Tuning a nanobody against a Uma2 family endonuclease

The target was a Uma2 family endonuclease from Chloroflexota, or possibly one domain of it. The site was a patch of helices, strands and loops that included an acidic stretch of helix. Nothing here was measured: the structures, and every effect on binding, came from computational prediction.

The target sequence: MVTLARSTVARPDARPGQSSPERLLVGRLRLDLSAFGIDPTAPDFAERFFKMANDNEPYTFEYSGNGELIVMPPAGWESNIGENETNADLAIWRRENGGYACSQNVQFQLPSGAVYIPDAAWITQERYDALRTGEYASTISGAPDFVVEVRSRTDRLAAGLAKMEEWMDGGSRLGWYINPYERRVHVFRAGREIEVLDDPETLTGEDVLPGFVLEVRRLVFARYDELNDNGD

The starting nanobody: EVQLVESGGGLVQPGGSLRLSCTASGMDSIGSVMGWYRQAPGNQRELAATIGSFGSTNYADSVKGRFTISRDKNTVYLQMNSLKPEDTAVYYCHLAASSYGSGYTFYWGQGTQVTVSS

Co-folded model of the target and the binder:
Amino acid sequence: MVTLARSTVARPDARPGQSSPERLLVGRLRLDLSAFGIDPTAPDFAERFFKMANDNEPYTFEYSGNGELIVMPPAGWESNIGENETNADLAIWRRENGGYACSQNVQFQLPSGAVYIPDAAWITQERYDALRTGEYASTISGAPDFVVEVRSRTDRLAAGLAKMEEWMDGGSRLGWYINPYERRVHVFRAGREIEVLDDPETLTGEDVLPGFVLEVRRLVFARYDELNDNGD
Amino acid sequence: EVQLVESGGGLVQPGGSLRLSCTASGMDSIGSVMGWYRQAPGNQRELAATIGSFGSTNYADSVKGRFTISRDKNTVYLQMNSLKPEDTAVYYCHLAASSYGSGYTFYWGQGTQVTVSS
Repeated sequence: MVTLARSTVARPDARPGQSSPERLLVGRLRLDLSAFGIDPTAPDFAERFFKMANDNEPYTFEYSGNGELIVMPPAGWESNIGENETNADLAIWRRENGGYACSQNVQFQLPSGAVYIPDAAWITQERYDALRTGEYASTISGAPDFVVEVRSRTDRLAAGLAKMEEWMDGGSRLGWYINPYERRVHVFRAGREIEVLDDPETLTGEDVLPGFVLEVRRLVFARYDELNDNGD
Repeated sequence: EVQLVESGGGLVQPGGSLRLSCTASGMDSIGSVMGWYRQAPGNQRELAATIGSFGSTNYADSVKGRFTISRDKNTVYLQMNSLKPEDTAVYYCHLAASSYGSGYTFYWGQGTQVTVSS
């Protein structure tokens, strides 16, 4: 007899337990593995983590500084709006200014052992040259010089800000946490307090990315507004 | 040259408290993680607690709820409460500072003895 009918256990959850908006954490699974004795600072951890992630496509995986394994299904199309616009402009800027611009599939390992994948990132030409000529490693050591995270509909604000703090503690010089749902950006600068911008017209790369400007209101926030009933 | 200056160790009875401090001098901190690792005789050095310049913290499970790490610029403090004999170890101040090359540089203090005995 079909034991798939016994897997009907999966079916009862689909209807009576349908989650509320506050329970939309279903799209991202956070497993607290801190009690299992994992040492993410072990010399081969990043390589083993990369291999595990590759063996489990199409999911992506992150490991937080607090020992959480974060499992993410393929990105939702909404969150890609901000990521794609940012990465497009960054790639154009890089062509004239150098360095390495990377996006949603490049792993970085922080001094804490955390393994994260930024929505957009840039590293200096010097770091890129070192990667090209050094021993091959699939994971980049140390946080990117510039990092961007775009809040998804289901992300908790506190979790996103905590991830940005880990980026900055790992060596990022400039970071943007872009929250299109509130039209807000948290700007992180090495050695400075966090600045909160309400509905900014632009974001600038400052001294880290001289001449880089993202028209965040037009290219990102306006696109998210098109998703709402409020067409006003 | 980067130097780490530690203080605050000593002998305490079980249930007691100690406060460790460590100051890093001689570095420009763009991004850094500071804290303590500890080593009991015959064991490997293990994490106790760390804190980043933006405030992200990491605690070993064995000290969660009893130890509190805090940081003021290049000085880090570890408040150790409800001490147990198992906390007896040499506590080494640790600094991980990012560099512009690929990776980061680690620095270690000379160590401070903490002894918890009944």

Residues are numbered sequentially along each chain, without an antibody numbering scheme. At the start, the nanobody's CDR1 and CDR2 loops gathered around the target's Asp169, while CDR3 reached its Pro111, Gly142 and Gly170. Each step made one mutation in the reference, meaning the best design so far.

The first step was S98Q in CDR3, where the serine hydrogen-bonded to the backbone of the target's Gly170. The mutation was predicted to improve binding and became part of the reference. Glutamine bonded to the backbone of the target's Ala143 instead, and the nanobody's Phe54 gained contact with the target's Ile194. A longer polar side chain probably had more backbone groups within reach.

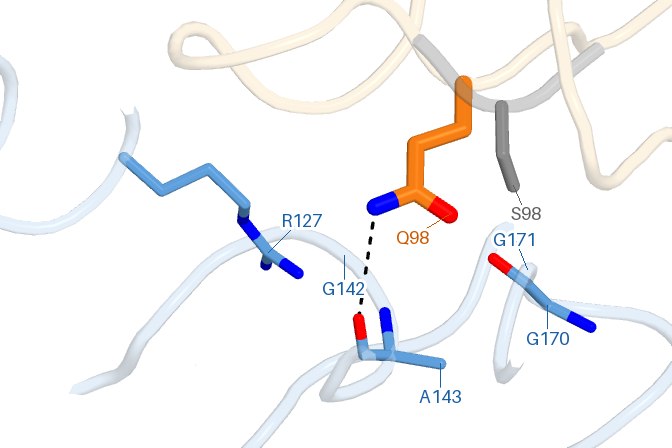
S98Q near the target's Ala143 and Gly170, with the old side chain in gray, the new one in orange and target residues in blue. In every panel, a dashed line is a polar contact in that particular model; the discussion ignores those that don't recur across predictions.

Q98A then removed the amide that bonded to the target's Ala143. Predicted affinity decreased, so glutamine stayed. Alanine only grazed the target's Gly171, and seemed too short to span the gap, with no polar group to offer.

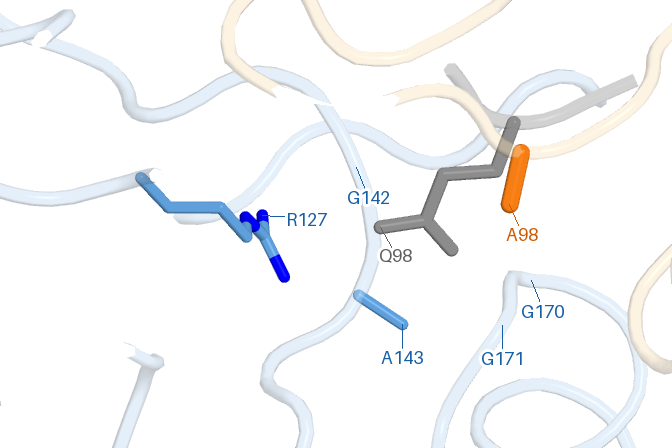
Q98A near the target's Ala143, Gly170 and Gly171.

In CDR2, G52K replaced a glycine that lay just within reach of the target's Asp169. This was predicted to impair binding severely, and was dropped. No reliable pose emerged. Lysine might seem a natural partner for an acidic helix, but there may have been no room for it.

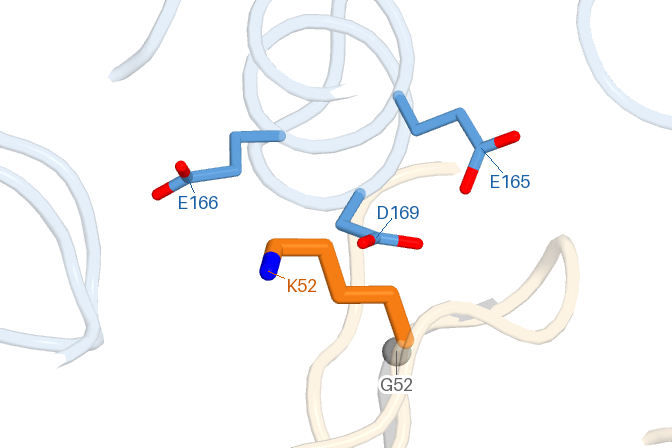
G52K overlaid on the reference's pose, by the target's Glu165, Glu166 and Asp169.

V33G stripped away a CDR1 side chain that rested on the target's Pro111. Predicted affinity hardly moved, and the reference kept valine. Glycine made only faint contact with the proline, the nanobody's Gln98 lost its bond to the target's Ala143, and its Asn58 switched backbone partners. This design could apparently absorb such rearrangements.

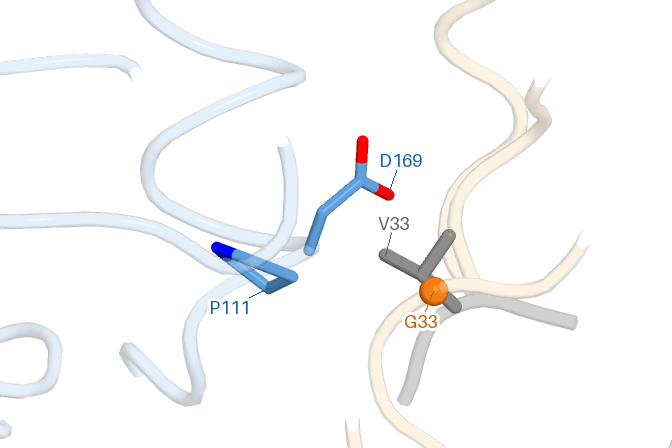
V33G beside the target's Pro111 and Asp169.

Next came G31E, at a CDR1 glycine that brushed the target's Asp169, Gly170 and Gly171. The mutation was predicted to be very harmful and was discarded. The complex had no dependable pose, perhaps because glutamate brought both bulk and negative charge into a close approach to the acidic helix.

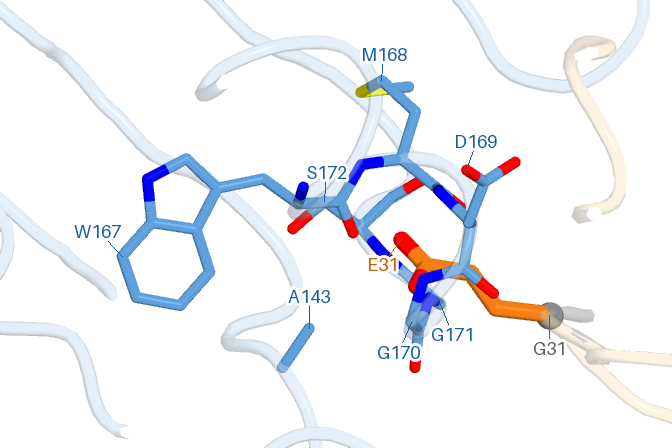
G31E overlaid on the reference's pose, by the target's Asp169, Gly170 and Gly171.

S32D changed the neighboring residue, whose backbone hydrogen-bonded to the backbone of the target's Asp169. Predicted affinity fell sharply, so serine remained. The nanobody could not be placed with confidence, and repulsion between the two aspartates was a plausible cause.

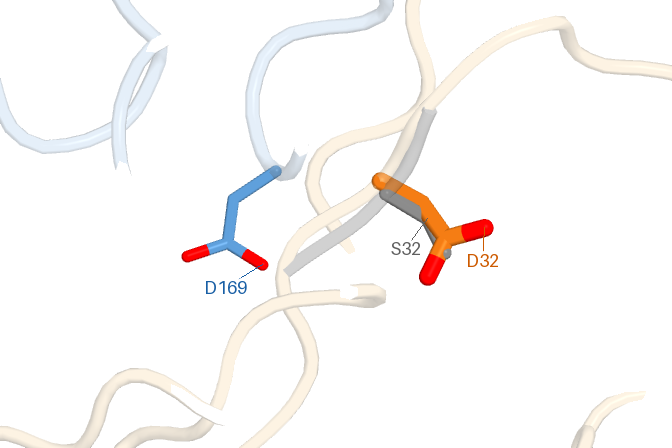
S32D overlaid on the reference's pose, by the target's Asp169.

Back in CDR3, G101Y replaced a glycine in light contact with the target's Arg127 and Ala130. It was predicted to improve binding greatly and entered the reference. The tyrosine lay against the target's Glu126. Elsewhere, the nanobody's Val33, Ser56 and Asn58 gained contacts with the target's Ser112, Glu165 and Asn66, respectively, although Gln98 lost its bond to the target's Ala143. The benefit may have come from this wider settling more than from the ring itself.

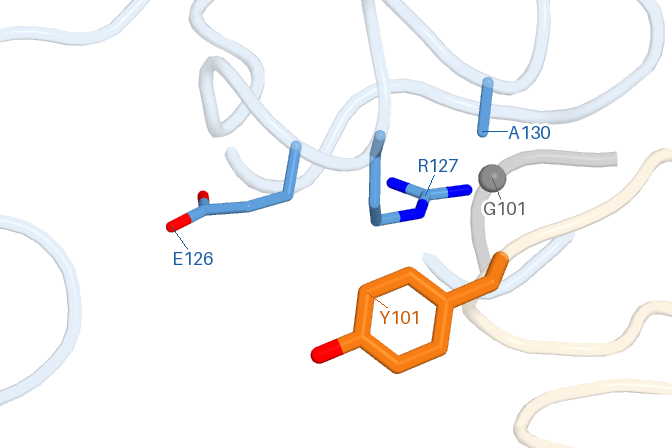
G101Y near the target's Glu126, Arg127 and Ala130.

Y104T shrank a CDR3 tyrosine that hydrogen-bonded to the target's Gln109 and also leaned on its Leu110, Pro111 and Ser141. The change was predicted to be helpful and was carried forward. Threonine kept the proline contact and made a backbone hydrogen bond with the target's Ser141. A smaller side chain may have let the loop sit closer, outweighing the lost contacts.

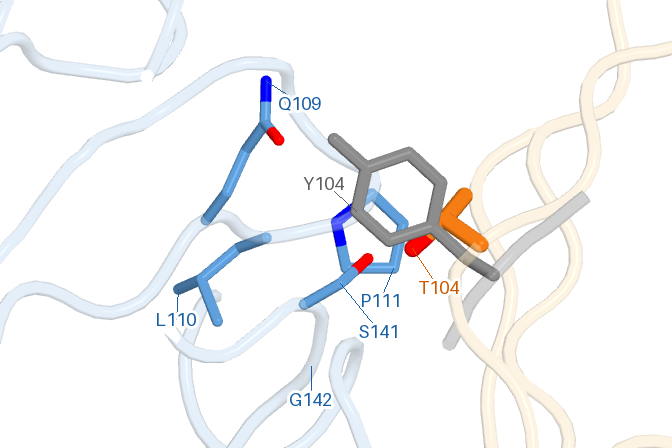
Y104T near the target's Gln109, Leu110, Pro111 and Ser141.

V33G was then tried in the updated reference, where the valine touched the target's Ser112 as well as Pro111. Predicted affinity decreased steeply, and valine was retained. The pose shifted, leaving the glycine faintly touching the target's Leu131 and pulling the nanobody's Gln98 off the target's Gly170. With tyrosine at 101 and threonine at 104, the nanobody seemed to depend on a support it had previously done without.

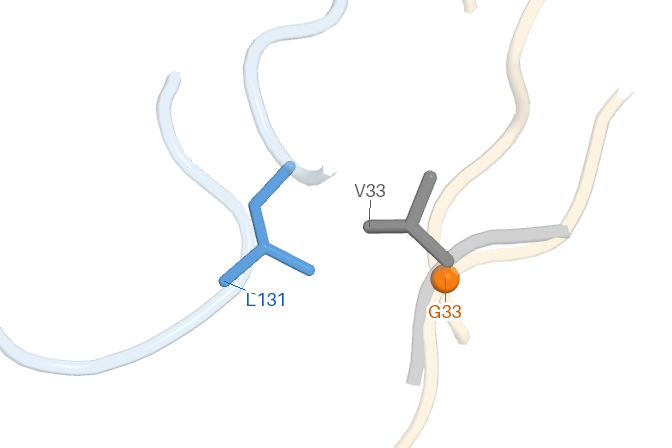
V33G with the two nanobodies superimposed, near the target's Leu131.

G103S added a small side chain to a CDR3 glycine that skimmed the target's Leu131 and Ser141. This was predicted to be harmless but no help, so the reference stood. Serine added only a slight touch on the target's Thr133, suggesting that there was room to spare.

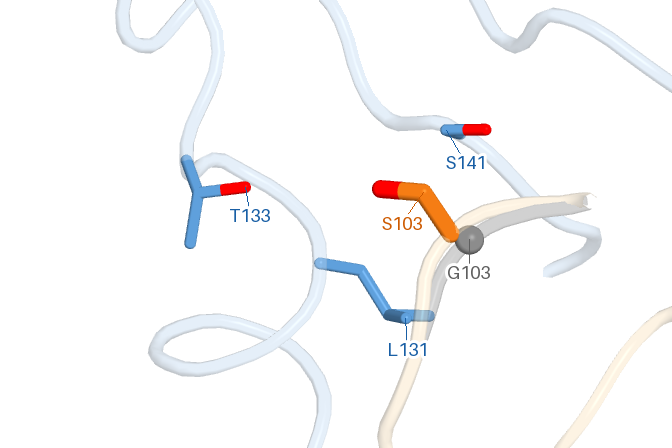
G103S near the target's Leu131, Thr133 and Ser141.

In CDR2, S56G removed a serine that sat against the target's Glu165 and hydrogen-bonded to its Asp169. Predicted affinity was essentially unchanged, and serine stayed. Glycine lost the bond and scarcely reached the glutamate, but the nanobody's Val33 picked up a contact with the aspartate. With several other partners for that aspartate, this bond was probably dispensable.

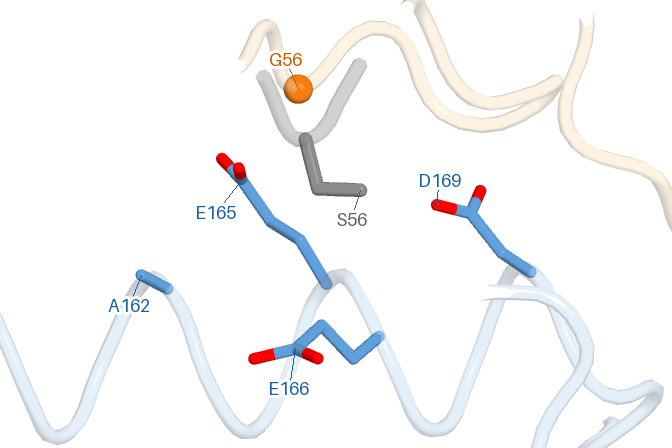
S56G near the target's Glu165 and Asp169.

A96I enlarged a CDR3 alanine that rested on the target's Pro111. The mutation was predicted to impair binding and was set aside. Isoleucine still met the proline, but the nanobody's Gln98 lost contact with the target's Gly170, and its Thr104 lost the bond to the target's Ser141. The extra bulk likely propped the loop away from the surface.

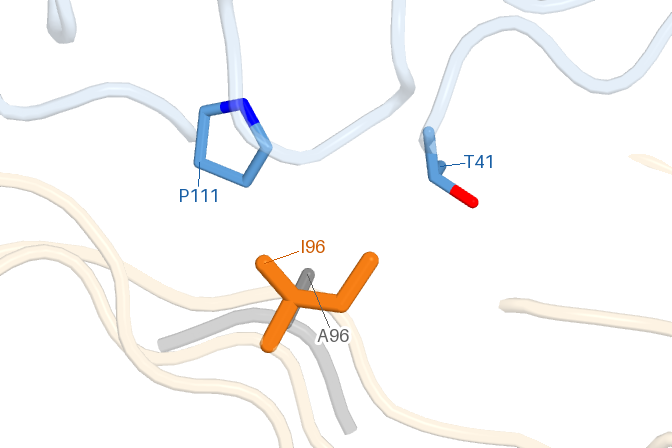
A96I near the target's Thr41 and Pro111.

Y101G took back the tyrosine, which now lay on the target's Glu126 and Arg127. Predicted affinity stayed about level, and the reference kept tyrosine. Glycine only brushed the target's Ala130 and Leu131, while the nanobody's Phe54 and Gln98 gained contacts with the target's Asp169 and Gly142, respectively. The contacts did not explain why the earlier large gain survived, though Y104T, the only mutation kept in between, may have made the ring redundant.

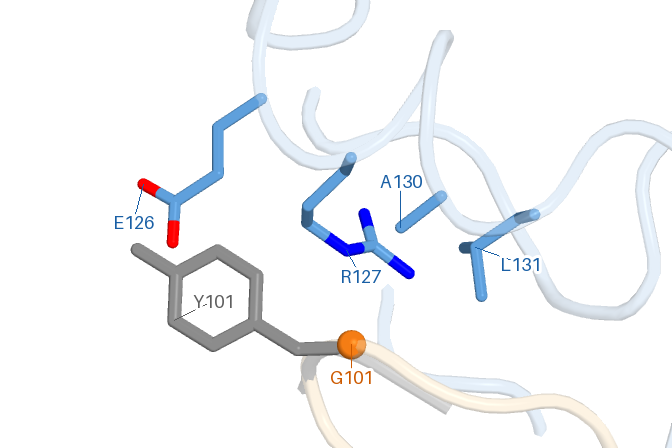
Y101G near the target's Glu126, Arg127, Ala130 and Leu131.

G103L put a larger side chain on the glycine bordering the target's Leu131 and Ser141. The mutation was predicted to be neutral and was not kept. Leucine settled against both residues and the target's Thr133, and the nanobody's Thr104 gained a hydrogen bond to that target serine. As with G103S, the spot seemed to accept a side chain without rewarding it.

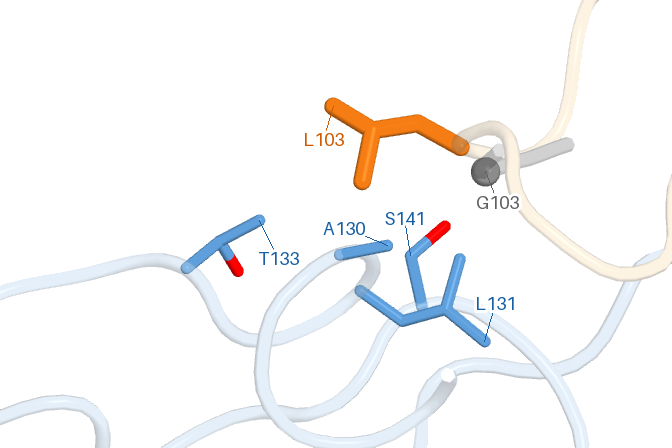
G103L near the target's Leu131, Thr133 and Ser141.

F54I replaced the CDR2 ring that covered the target's Glu165, Met168, Phe188 and Ile194, at a residue whose backbone bonded to the target's Asp169. This was predicted to be harmful, so phenylalanine remained. Isoleucine preserved the backbone bond and the first two contacts but no longer reached the target's Phe188 or Ile194. The hydrophobic patch probably needed the ring's length and breadth.

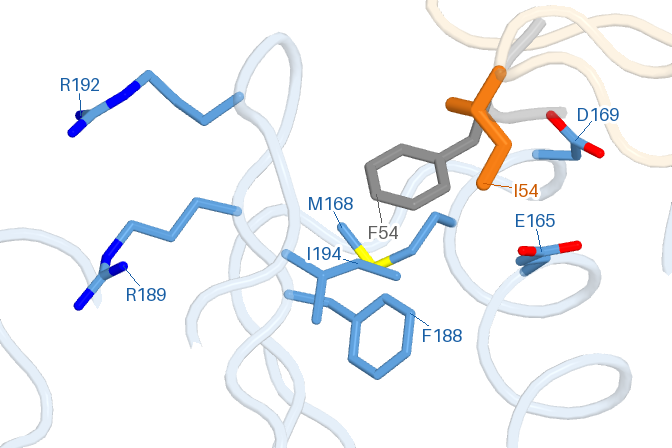
F54I near the target's Glu165, Met168, Phe188 and Ile194.

S32Y returned to the CDR1 serine that paired backbone to backbone with the target's Asp169. No real change in affinity was predicted, and the reference was left alone. The backbone bond survived. Since a large neutral ring was tolerated here, the trouble with aspartate was more likely charge than size.

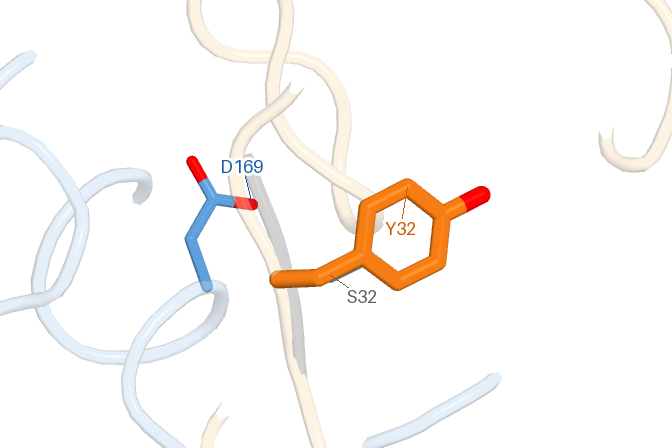
S32Y beside the target's Asp169.

S53N altered a CDR2 serine whose backbone also bonded to the target's Asp169. Predicted affinity held steady, and serine was kept. Asparagine made the same bond, as might be expected for an interaction that did not use the nanobody's side chain.

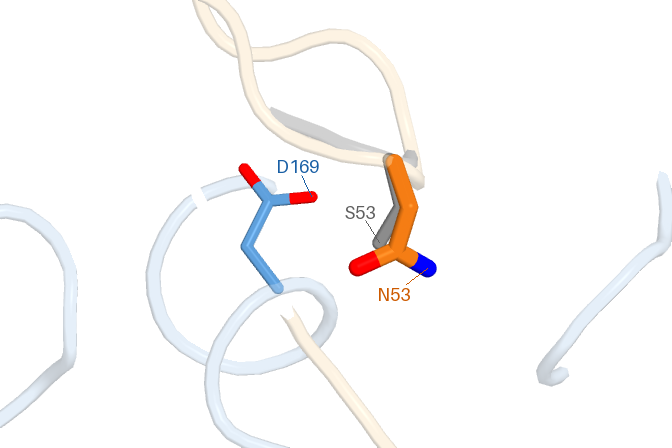
S53N beside the target's Asp169.

The best design overall carried S98Q, G101Y and Y104T. It had a confidently modelled interface and was predicted to bind far better than the starting nanobody.

The final sequence: EVQLVESGGGLVQPGGSLRLSCTASGMDSIGSVMGWYRQAPGNQRELAATIGSFGSTNYADSVKGRFTISRDKNTVYLQMNSLKPEDTAVYYCHLAAQSYYSGTTFYWGQGTQVTVSS

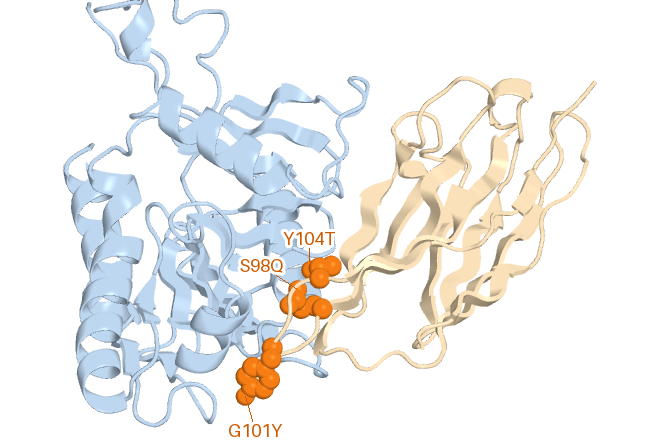
The final complex, with the target in pale blue, the nanobody in pale orange and the side chains that differ from the start as orange spheres.

For this target, the predictions favored a binder that surrounded Asp169 with backbone hydrogen bonds, here from nanobody positions 32, 53 and 54. They favored an aromatic ring at 54 to cover the target's Met168, Phe188 and Ile194. Around the target's Pro111, they preferred modest side chains: valine at 33, alanine at 96 and threonine at 104. At 98 they favored the long, polar glutamine, which ended up bonded to the backbone of the target's Ser141. Tyrosine at 101 brought a large predicted gain but appeared dispensable once 104 was threonine, and positions 53, 56 and 103 tolerated the substitutions tried.

The predictions argued against acidic residues at nanobody positions 31 and 32, lysine in place of glycine at 52, extra bulk at 96, and shorter side chains at 54 and 98. They also argued against glycine at 33 once CDR3 had been reshaped, even though the same mutation had looked harmless in an earlier design.